# Designing a nanobody against ComFB

The target is the competence protein ComFB from Bacillales, or possibly one domain of it. The site is mostly helical, with a hydrophobic patch and several charged side chains.

Target sequence: MTEPILVNVTEEIVHGLVRFLLFGPEYQTFCHCEKCEMEIAAYTLNRLPSNYVSTAEAREEVYNKLNNPIYISLLNKEIIRAIYAVGKSQNHS

Starting nanobody: QLQLVESGGGLVQAGGSMRLSCAASRNIRYLTIGWHRQAPGKQRELVAKINDFLTAYADSVKGRFTISRDNTKNTVYLQMNSLKVEDTAVYYCAAEEYRTYESYWGQGTQVTVSS

Predicted starting complex, target first:
């Protein structure tokens, strides 16, 4: 018997990409605190459709569908926009 | 809980090649996995990282090192070509979960490049 889930697959992918990009060599001068990471993720997610699923099988199916070059390129562009938007509006430690 | 086991390190002559492996104890689909290295007297530095979507490399290894993954074996590889003496270091495999940002580290494997 599998445990029920409720997961937004878009959110999972965005979290992985935000951390990957923000902590990459190109954005070393930007703030890396948890608050900024969350704001970048929220900014990005509020501009994307959600993809909620309720089973592990559906999670894998949707993940595979979204893991394509066109969609990932869209996400990267949105995340880069979010990095600059948050970085311009916040400065802290 | 995630265990990471590095293998493949050792002694190699300059100009040579070596492949490191990092075997994970569970599914690596939702992980960013990378290699870091630390030479004596230096700070640990990122060498390369990979997840399902992207790869990234330190400038010092671009064109010489290739990171790859095999999800069916839950393993990440670092192919190191054209090795230089300055590549000598302890190489650590590290993994990070997408959502929780939990970090996991292996014990490290020594790579020694002799002239």
């Amino acid at each position: 018997m599998t445990e029920p889930i409720l997961v937004n697959v878009t959110e999972e992918i965005v979290h992985g990409l935000v951390r990957f990009l923000l902590f990459g060599p190109e954005y070393q001068t930007f703030c890396h605190c948890e608050k900024c990471e969350m704001e970048i993720a929220a900014y990005t997610l509020n501009r994307l459709p959600s993809n909620y699923v309720s089973t592990a099988e559906a999670r894998e199916e949707v993940y595979n569908k979204l893991n394509n070059p066109i969609y990932i390129s869209l996400l990267n562009k949105e995340i880069i926009r979010a990095i600059y938007a948050v970085g311009k509006s916040q400065n802290h430690s | 809980q995630l265990q990471l086991v590095e293998s493949g390190g050792g002694l190699v002559q300059a100009g040579g090649s070596m492949r490191l492996s990092c075997a994970a104890s569970r599914n690596i689909r939702y992980l960013t996995i990378g290699w870091h290295r630390q030479a004596p007297g230096k700070q640990r530095e990122l060498v390369a990282k990979i997840n399902d979507f992207l790869t990234a490399y330190a400038d010092s290894v671009k064109g010489r090192f290739t990171i790859s993954r095999d999800n069916t074996k839950n393993t990440v590889y670092l192919q190191m070509n054209s090795l230089k003496v300055e590549d000598t270091a302890v190489y650590y495999c590290a993994a990070e979960e997408y959502r929780t940002y939990e970090s996991y580290w292996g014990q490290g494997t020594q790579v020694t490049v002799s002239s």

Numbering runs sequentially along each chain and follows no antibody scheme. All structures and outcomes here are computed, and none has been checked by experiment.

At the start, the binder's CDR1 meets target Arg59, Glu60, Tyr63 and Asn64. CDR2 covers the target's hydrophobic patch around Leu17 and Phe20, while CDR3 reaches target Glu11, His15, Gly16 and Arg19. Each round mutates the working design, the best so far.

## Round 1

With valine in place of Lys49 and tyrosine in place of Glu96, predicted affinity falls. Binder Lys49 ordinarily hydrogen-bonds to the backbone of target Phe20, and binder Glu96 forms a salt bridge with target Arg19. The replacements cannot reproduce these bonds, but the variant is not placed reliably enough to show its contacts. The starting design stays.

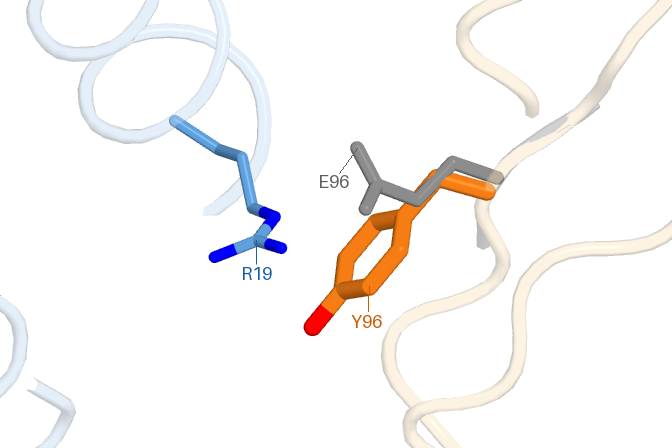
Tyrosine (orange) in place of Glu96 (gray) near target Arg19 (blue), with the variant overlaid on the earlier pose. These views use one predicted model apiece and draw its polar contacts as dashes; the description keeps to bonds found in a majority of the models.

## Round 2

Glutamine in place of Glu96 and arginine in place of Ser103 lower predicted affinity sharply, and both are dropped. Binder Ser103 has no consistent contact to lose. Removing the charge that pairs with target Arg19 is a plausible cause, though the pose is again uncertain and either mutation could be responsible.

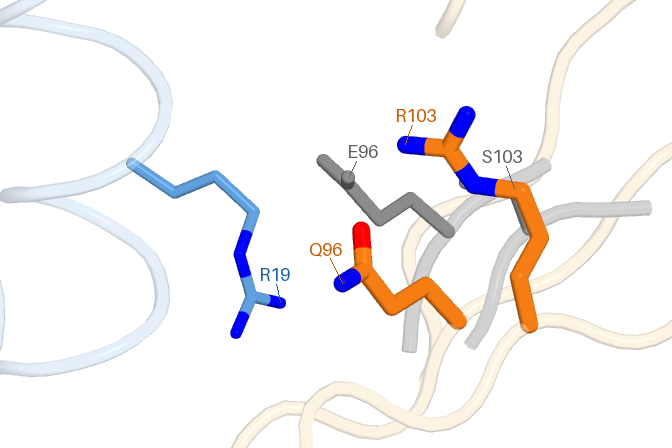
Glutamine in place of Glu96 and arginine in place of Ser103, with target Arg19.

## Round 3

Arginine goes in place of Tyr101, and predicted affinity rises greatly. The tyrosine hydrogen-bonds to target His15. The arginine instead lies against target Glu34 and forms a salt bridge with target Glu37, which apparently outweighs having the target's positive Arg19 alongside. Binder Tyr98 also gains a hydrogen bond to target Tyr63. This becomes the working design.

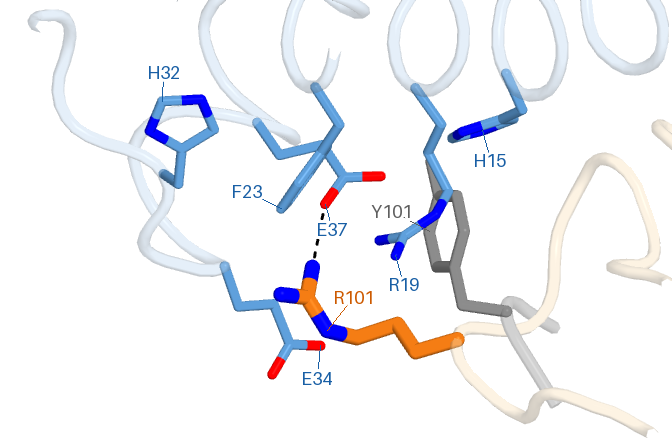
Arginine in place of Tyr101, among target His15, Arg19, Glu34 and Glu37.

## Round 4

This round puts valine in place of Tyr30, phenylalanine in place of Ile50 and threonine in place of Tyr98. Predicted affinity falls, so none is kept. Both tyrosines rest against target Glu12 and Tyr63, which their smaller replacements no longer reach, while binder position 50 only grazes the target either way. Lost aromatic packing is a likely explanation.

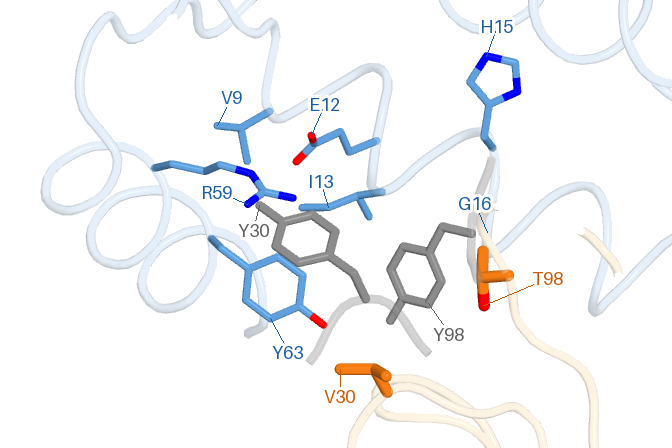
Threonine in place of Tyr98 and valine in place of Tyr30, near target Glu12, Gly16, Arg59 and Tyr63.

## Round 5

With arginine in place of Tyr30 and glutamine in place of Leu54, predicted affinity rises. Binder Arg30 preserves the tyrosine's packing and adds salt bridges to target Glu12 and Glu60, despite nearby target Arg59. Binder Gln54 trades contact with target Leu17 and Leu21 for a hydrogen bond to target Asn76. Both carry forward, though this round cannot divide the credit.

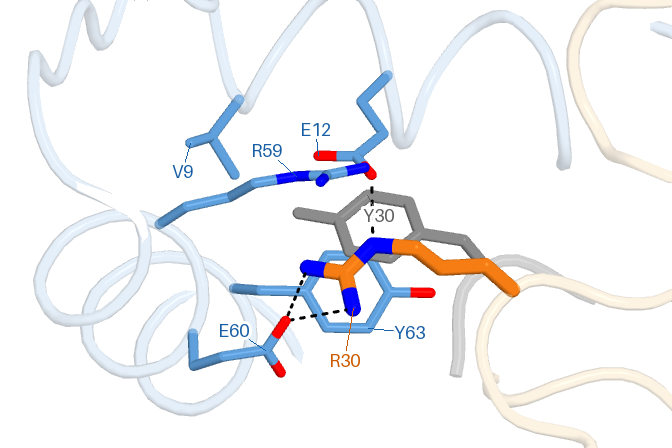
Arginine in place of Tyr30, with target Glu12, Arg59, Glu60 and Tyr63.

## Round 6

Glycine in place of Gln54, with phenylalanine in place of both Tyr98 and Arg99, brings a steep fall in predicted affinity. The hydrogen bonds to target Asn76 and Tyr63 from these positions disappear, as does the salt bridge to target Glu11. The new rings touch target Glu12, seemingly too little compensation. The working design is unchanged.

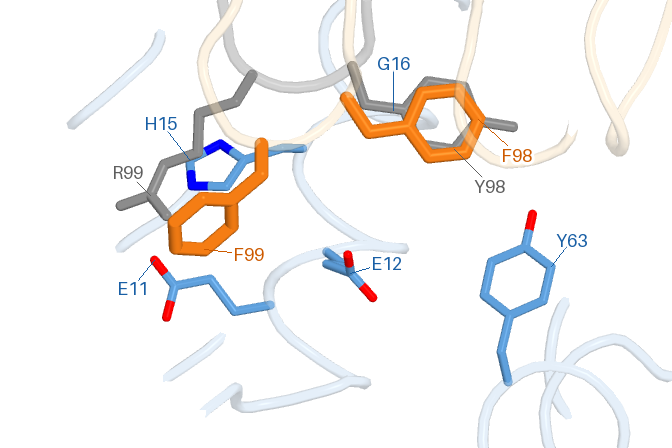
Phenylalanine in place of both Tyr98 and Arg99, near target Glu11, Glu12, Gly16 and Tyr63.

## Round 7

Leucine goes in place of Phe53 and glutamate in place of Arg101. Predicted affinity falls sharply, and the pair is discarded. The leucine touches the same residues as the ring, including target Ile13, Leu17 and Ile72, but may fill the space less well. The glutamate pairs with target Arg19 yet brings a like charge near target Glu37. Either change could be costly.

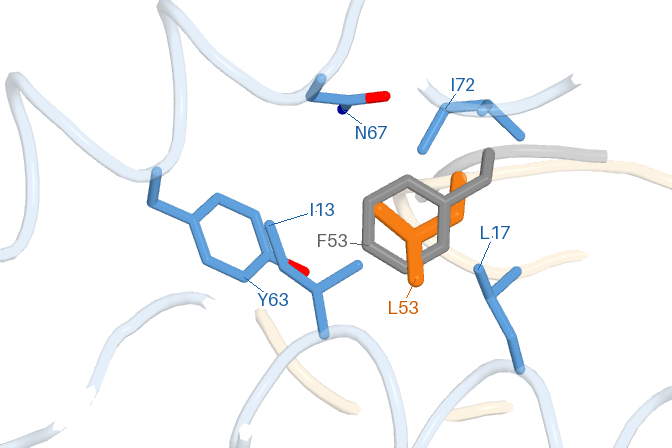
Leucine in place of Phe53, among target Ile13, Leu17, Tyr63, Asn67 and Ile72.

## Round 8

The mutations are glycine in place of Gln54, glutamine in place of Glu96 and tyrosine in place of Arg101. A large fall in predicted affinity rules them out. Salt bridges to target Arg19 and Glu37 give way to neutral contacts, and the bond to target Asn76 vanishes. The tyrosine packs broadly, which suggests that contact area alone does not replace these polar interactions.

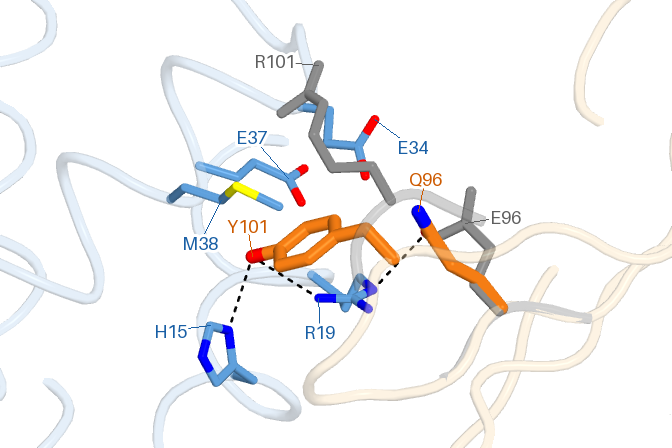
Tyrosine in place of Arg101 and glutamine in place of Glu96, near target His15, Arg19 and Glu37, with the earlier binder overlaid on the new pose.

## Round 9

Threonine in place of Gln54 lowers predicted affinity. It still touches target Phe20 but loses the hydrogen bond to target Asn76, probably because it is too short, and gains nothing in exchange. Glutamine stays.

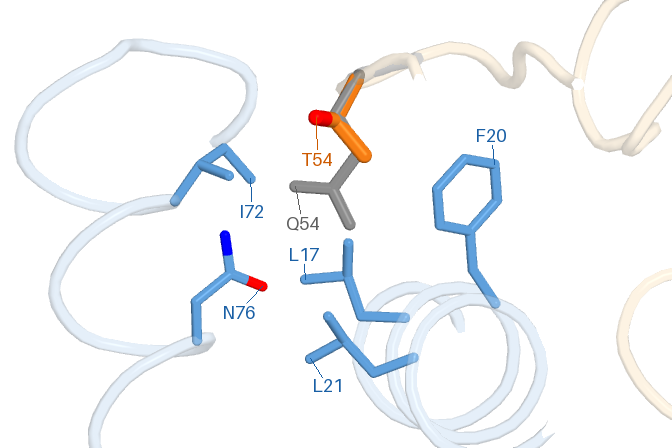
Threonine in place of Gln54, near target Leu17, Phe20, Leu21 and Asn76.

## Round 10

CDR2 receives asparagine in place of Lys49, serine in place of Asn51 and alanine in place of Asp52. Predicted affinity falls heavily, and all are dropped. The first two keep contact with target Phe20, but alanine loses the aspartate's hydrogen bonds to target Tyr63 and Asn67. Binder Arg99 also parts from target Glu11, so the cost may involve a wider shift of the interface.

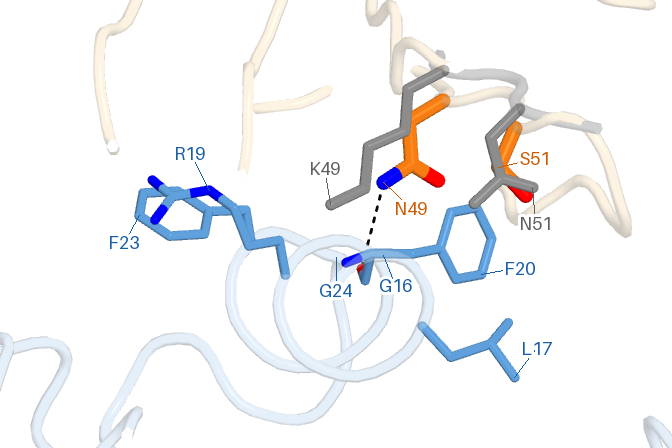
Asparagine in place of Lys49 and serine in place of Asn51, around target Phe20 and Phe23.

## Round 11

Phenylalanine in place of Tyr98 leaves predicted affinity about level. The ring still sits on target Gly16, and the lost hydrogen bond to target Tyr63 appears to be worth little. The working design keeps tyrosine.

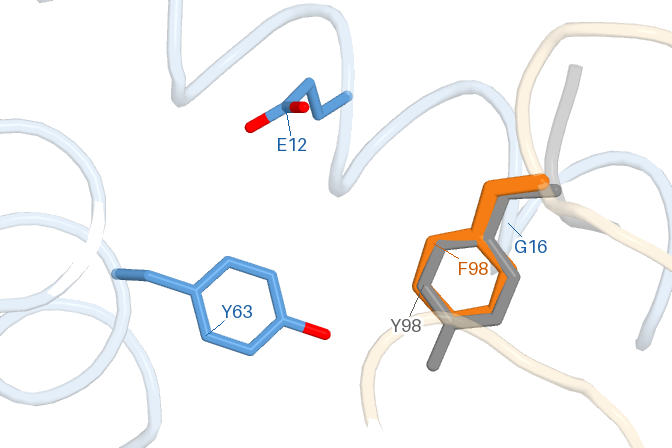
Phenylalanine in place of Tyr98, with target Glu12, Gly16 and Tyr63.

## Round 12

With tyrosine in place of Arg99, predicted affinity holds roughly steady. Packing against target His15 survives while the salt bridge to target Glu11 goes, suggesting that this charge pair is dispensable. Arginine is retained.

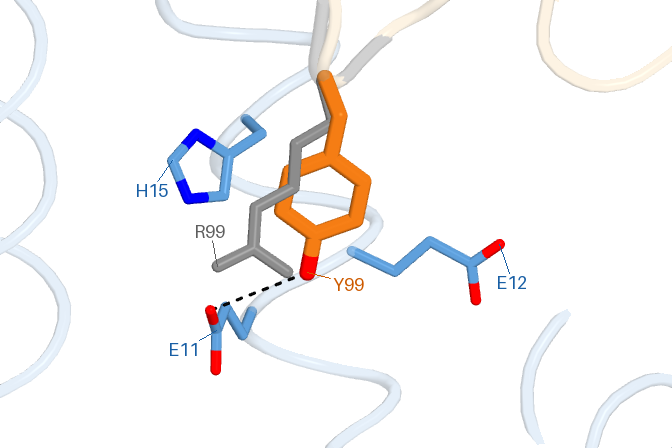
Tyrosine in place of Arg99, beside target Glu11, Glu12 and His15.

## Round 13

Phenylalanine in place of Lys49 makes predicted affinity fall steeply, so lysine stays. Its amine donates hydrogen bonds to the backbone of target Phe20 and Phe23. The ring touches both residues but cannot bond to them, and its bulk may explain why binder Thr32 loses contact with target Phe20.

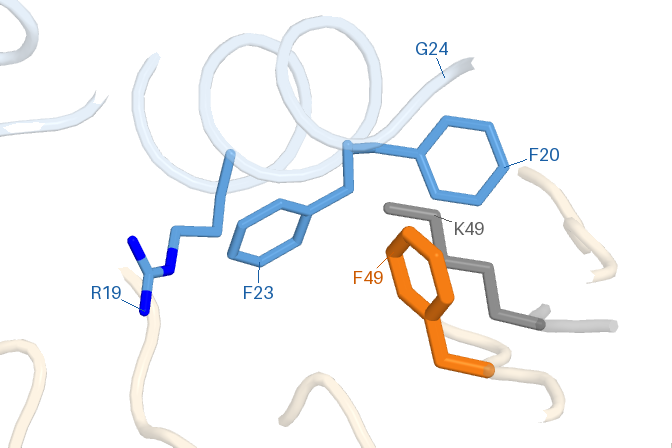
Phenylalanine in place of Lys49, near target Arg19, Phe20, Phe23 and Gly24.

## Round 14

This round puts isoleucine in place of Gln54, arginine in place of Glu97 and phenylalanine in place of Tyr98. Predicted affinity rises, and all three enter the working design. Isoleucine gives up the bond to target Asn76 but nestles against target Leu17, Phe20 and Leu21. The arginine only brushes target Arg19, and the phenylalanine rests on target His15 and Gly16. Since phenylalanine alone is neutral, the hydrophobic fit of isoleucine is a plausible source of the gain, though the charge reversal may contribute.

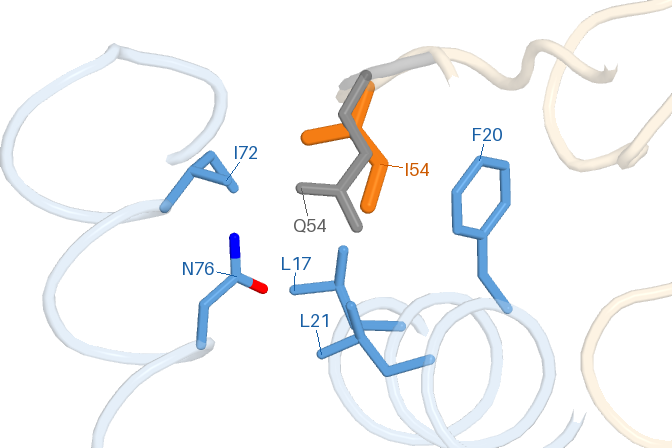
Isoleucine in place of Gln54, near target Leu17, Phe20, Leu21 and Asn76.

## Round 15

Tyrosine in place of Arg30 restores the starting residue, and predicted affinity falls a long way. The ring touches only target Tyr63, and the salt bridges to target Glu12 and Glu60 are gone. This single mutation isolates the value of the arginine, which stays.

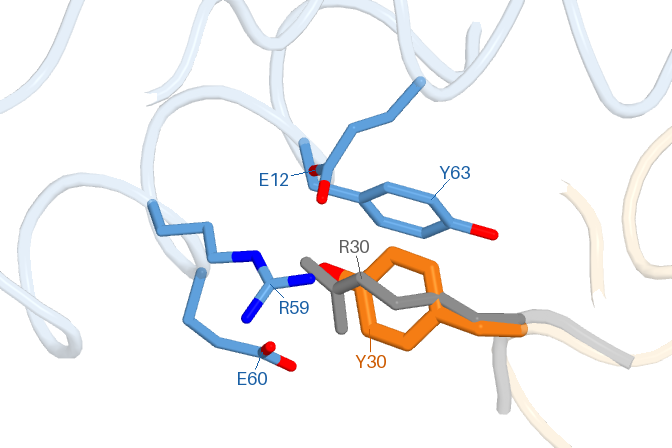
Tyrosine in place of Arg30, with target Glu12, Arg59, Glu60 and Tyr63.

## Round 16

Leucine in place of Arg30, histidine in place of Arg97 and glutamate in place of Arg99 together lower predicted affinity greatly. Leucine cannot pair with target Glu12 or Glu60, and histidine finds no lasting contact. The glutamate loses the bonds to target Glu11 and His15 and sits near target Glu12. Poorer charge matching is the likely cause, and the variant is dropped.

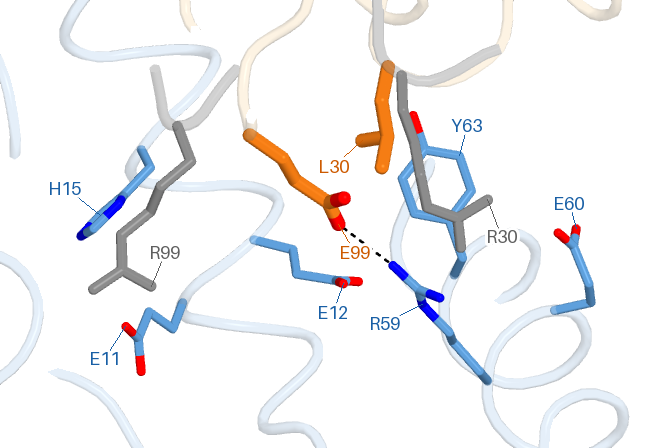
Leucine in place of Arg30 and glutamate in place of Arg99, near target Glu11, Glu12, Glu60 and Tyr63.

## The final design

The best design comes from round 14, with predicted affinity far above the start. Its new residues are Arg30, Ile54, Arg97, Phe98 and Arg101, and its interface is modelled with confidence.

Final sequence: QLQLVESGGGLVQAGGSMRLSCAASRNIRRLTIGWHRQAPGKQRELVAKINDFITAYADSVKGRFTISRDNTKNTVYLQMNSLKVEDTAVYYCAAERFRTRESYWGQGTQVTVSS

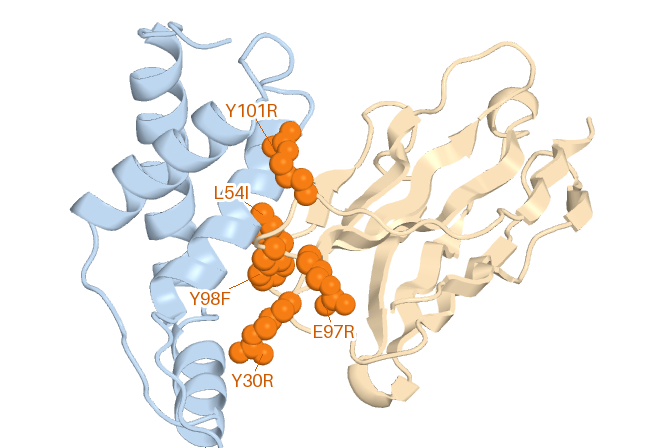
The final complex, with the target pale blue, the binder pale orange and side chains that differ from the start as orange spheres.

## What this target wants

The predictions most clearly favor arginine at binder position 30, bridging target Glu12 and Glu60, and at binder position 101, reaching target Glu37. They also favor lysine over an aromatic ring at binder position 49, where it bonds to the backbone of target Phe20.

On the hydrophobic patch, the preferred design uses binder Phe53 and Ile54. Around it, binder Asp52 bonds to target Tyr63 and binder Glu96 pairs with target Arg19. Support for these four comes only from combined mutations, so it is less certain. Binder position 98 accepts tyrosine or phenylalanine, and position 99 arginine or tyrosine.

The predictions argue against removing binder Arg30 or Arg101 and against shrinking position 54 to threonine. More tentatively, they disfavor glycine there, a neutral residue at position 96, and acidic side chains beside target Glu12 or Glu37.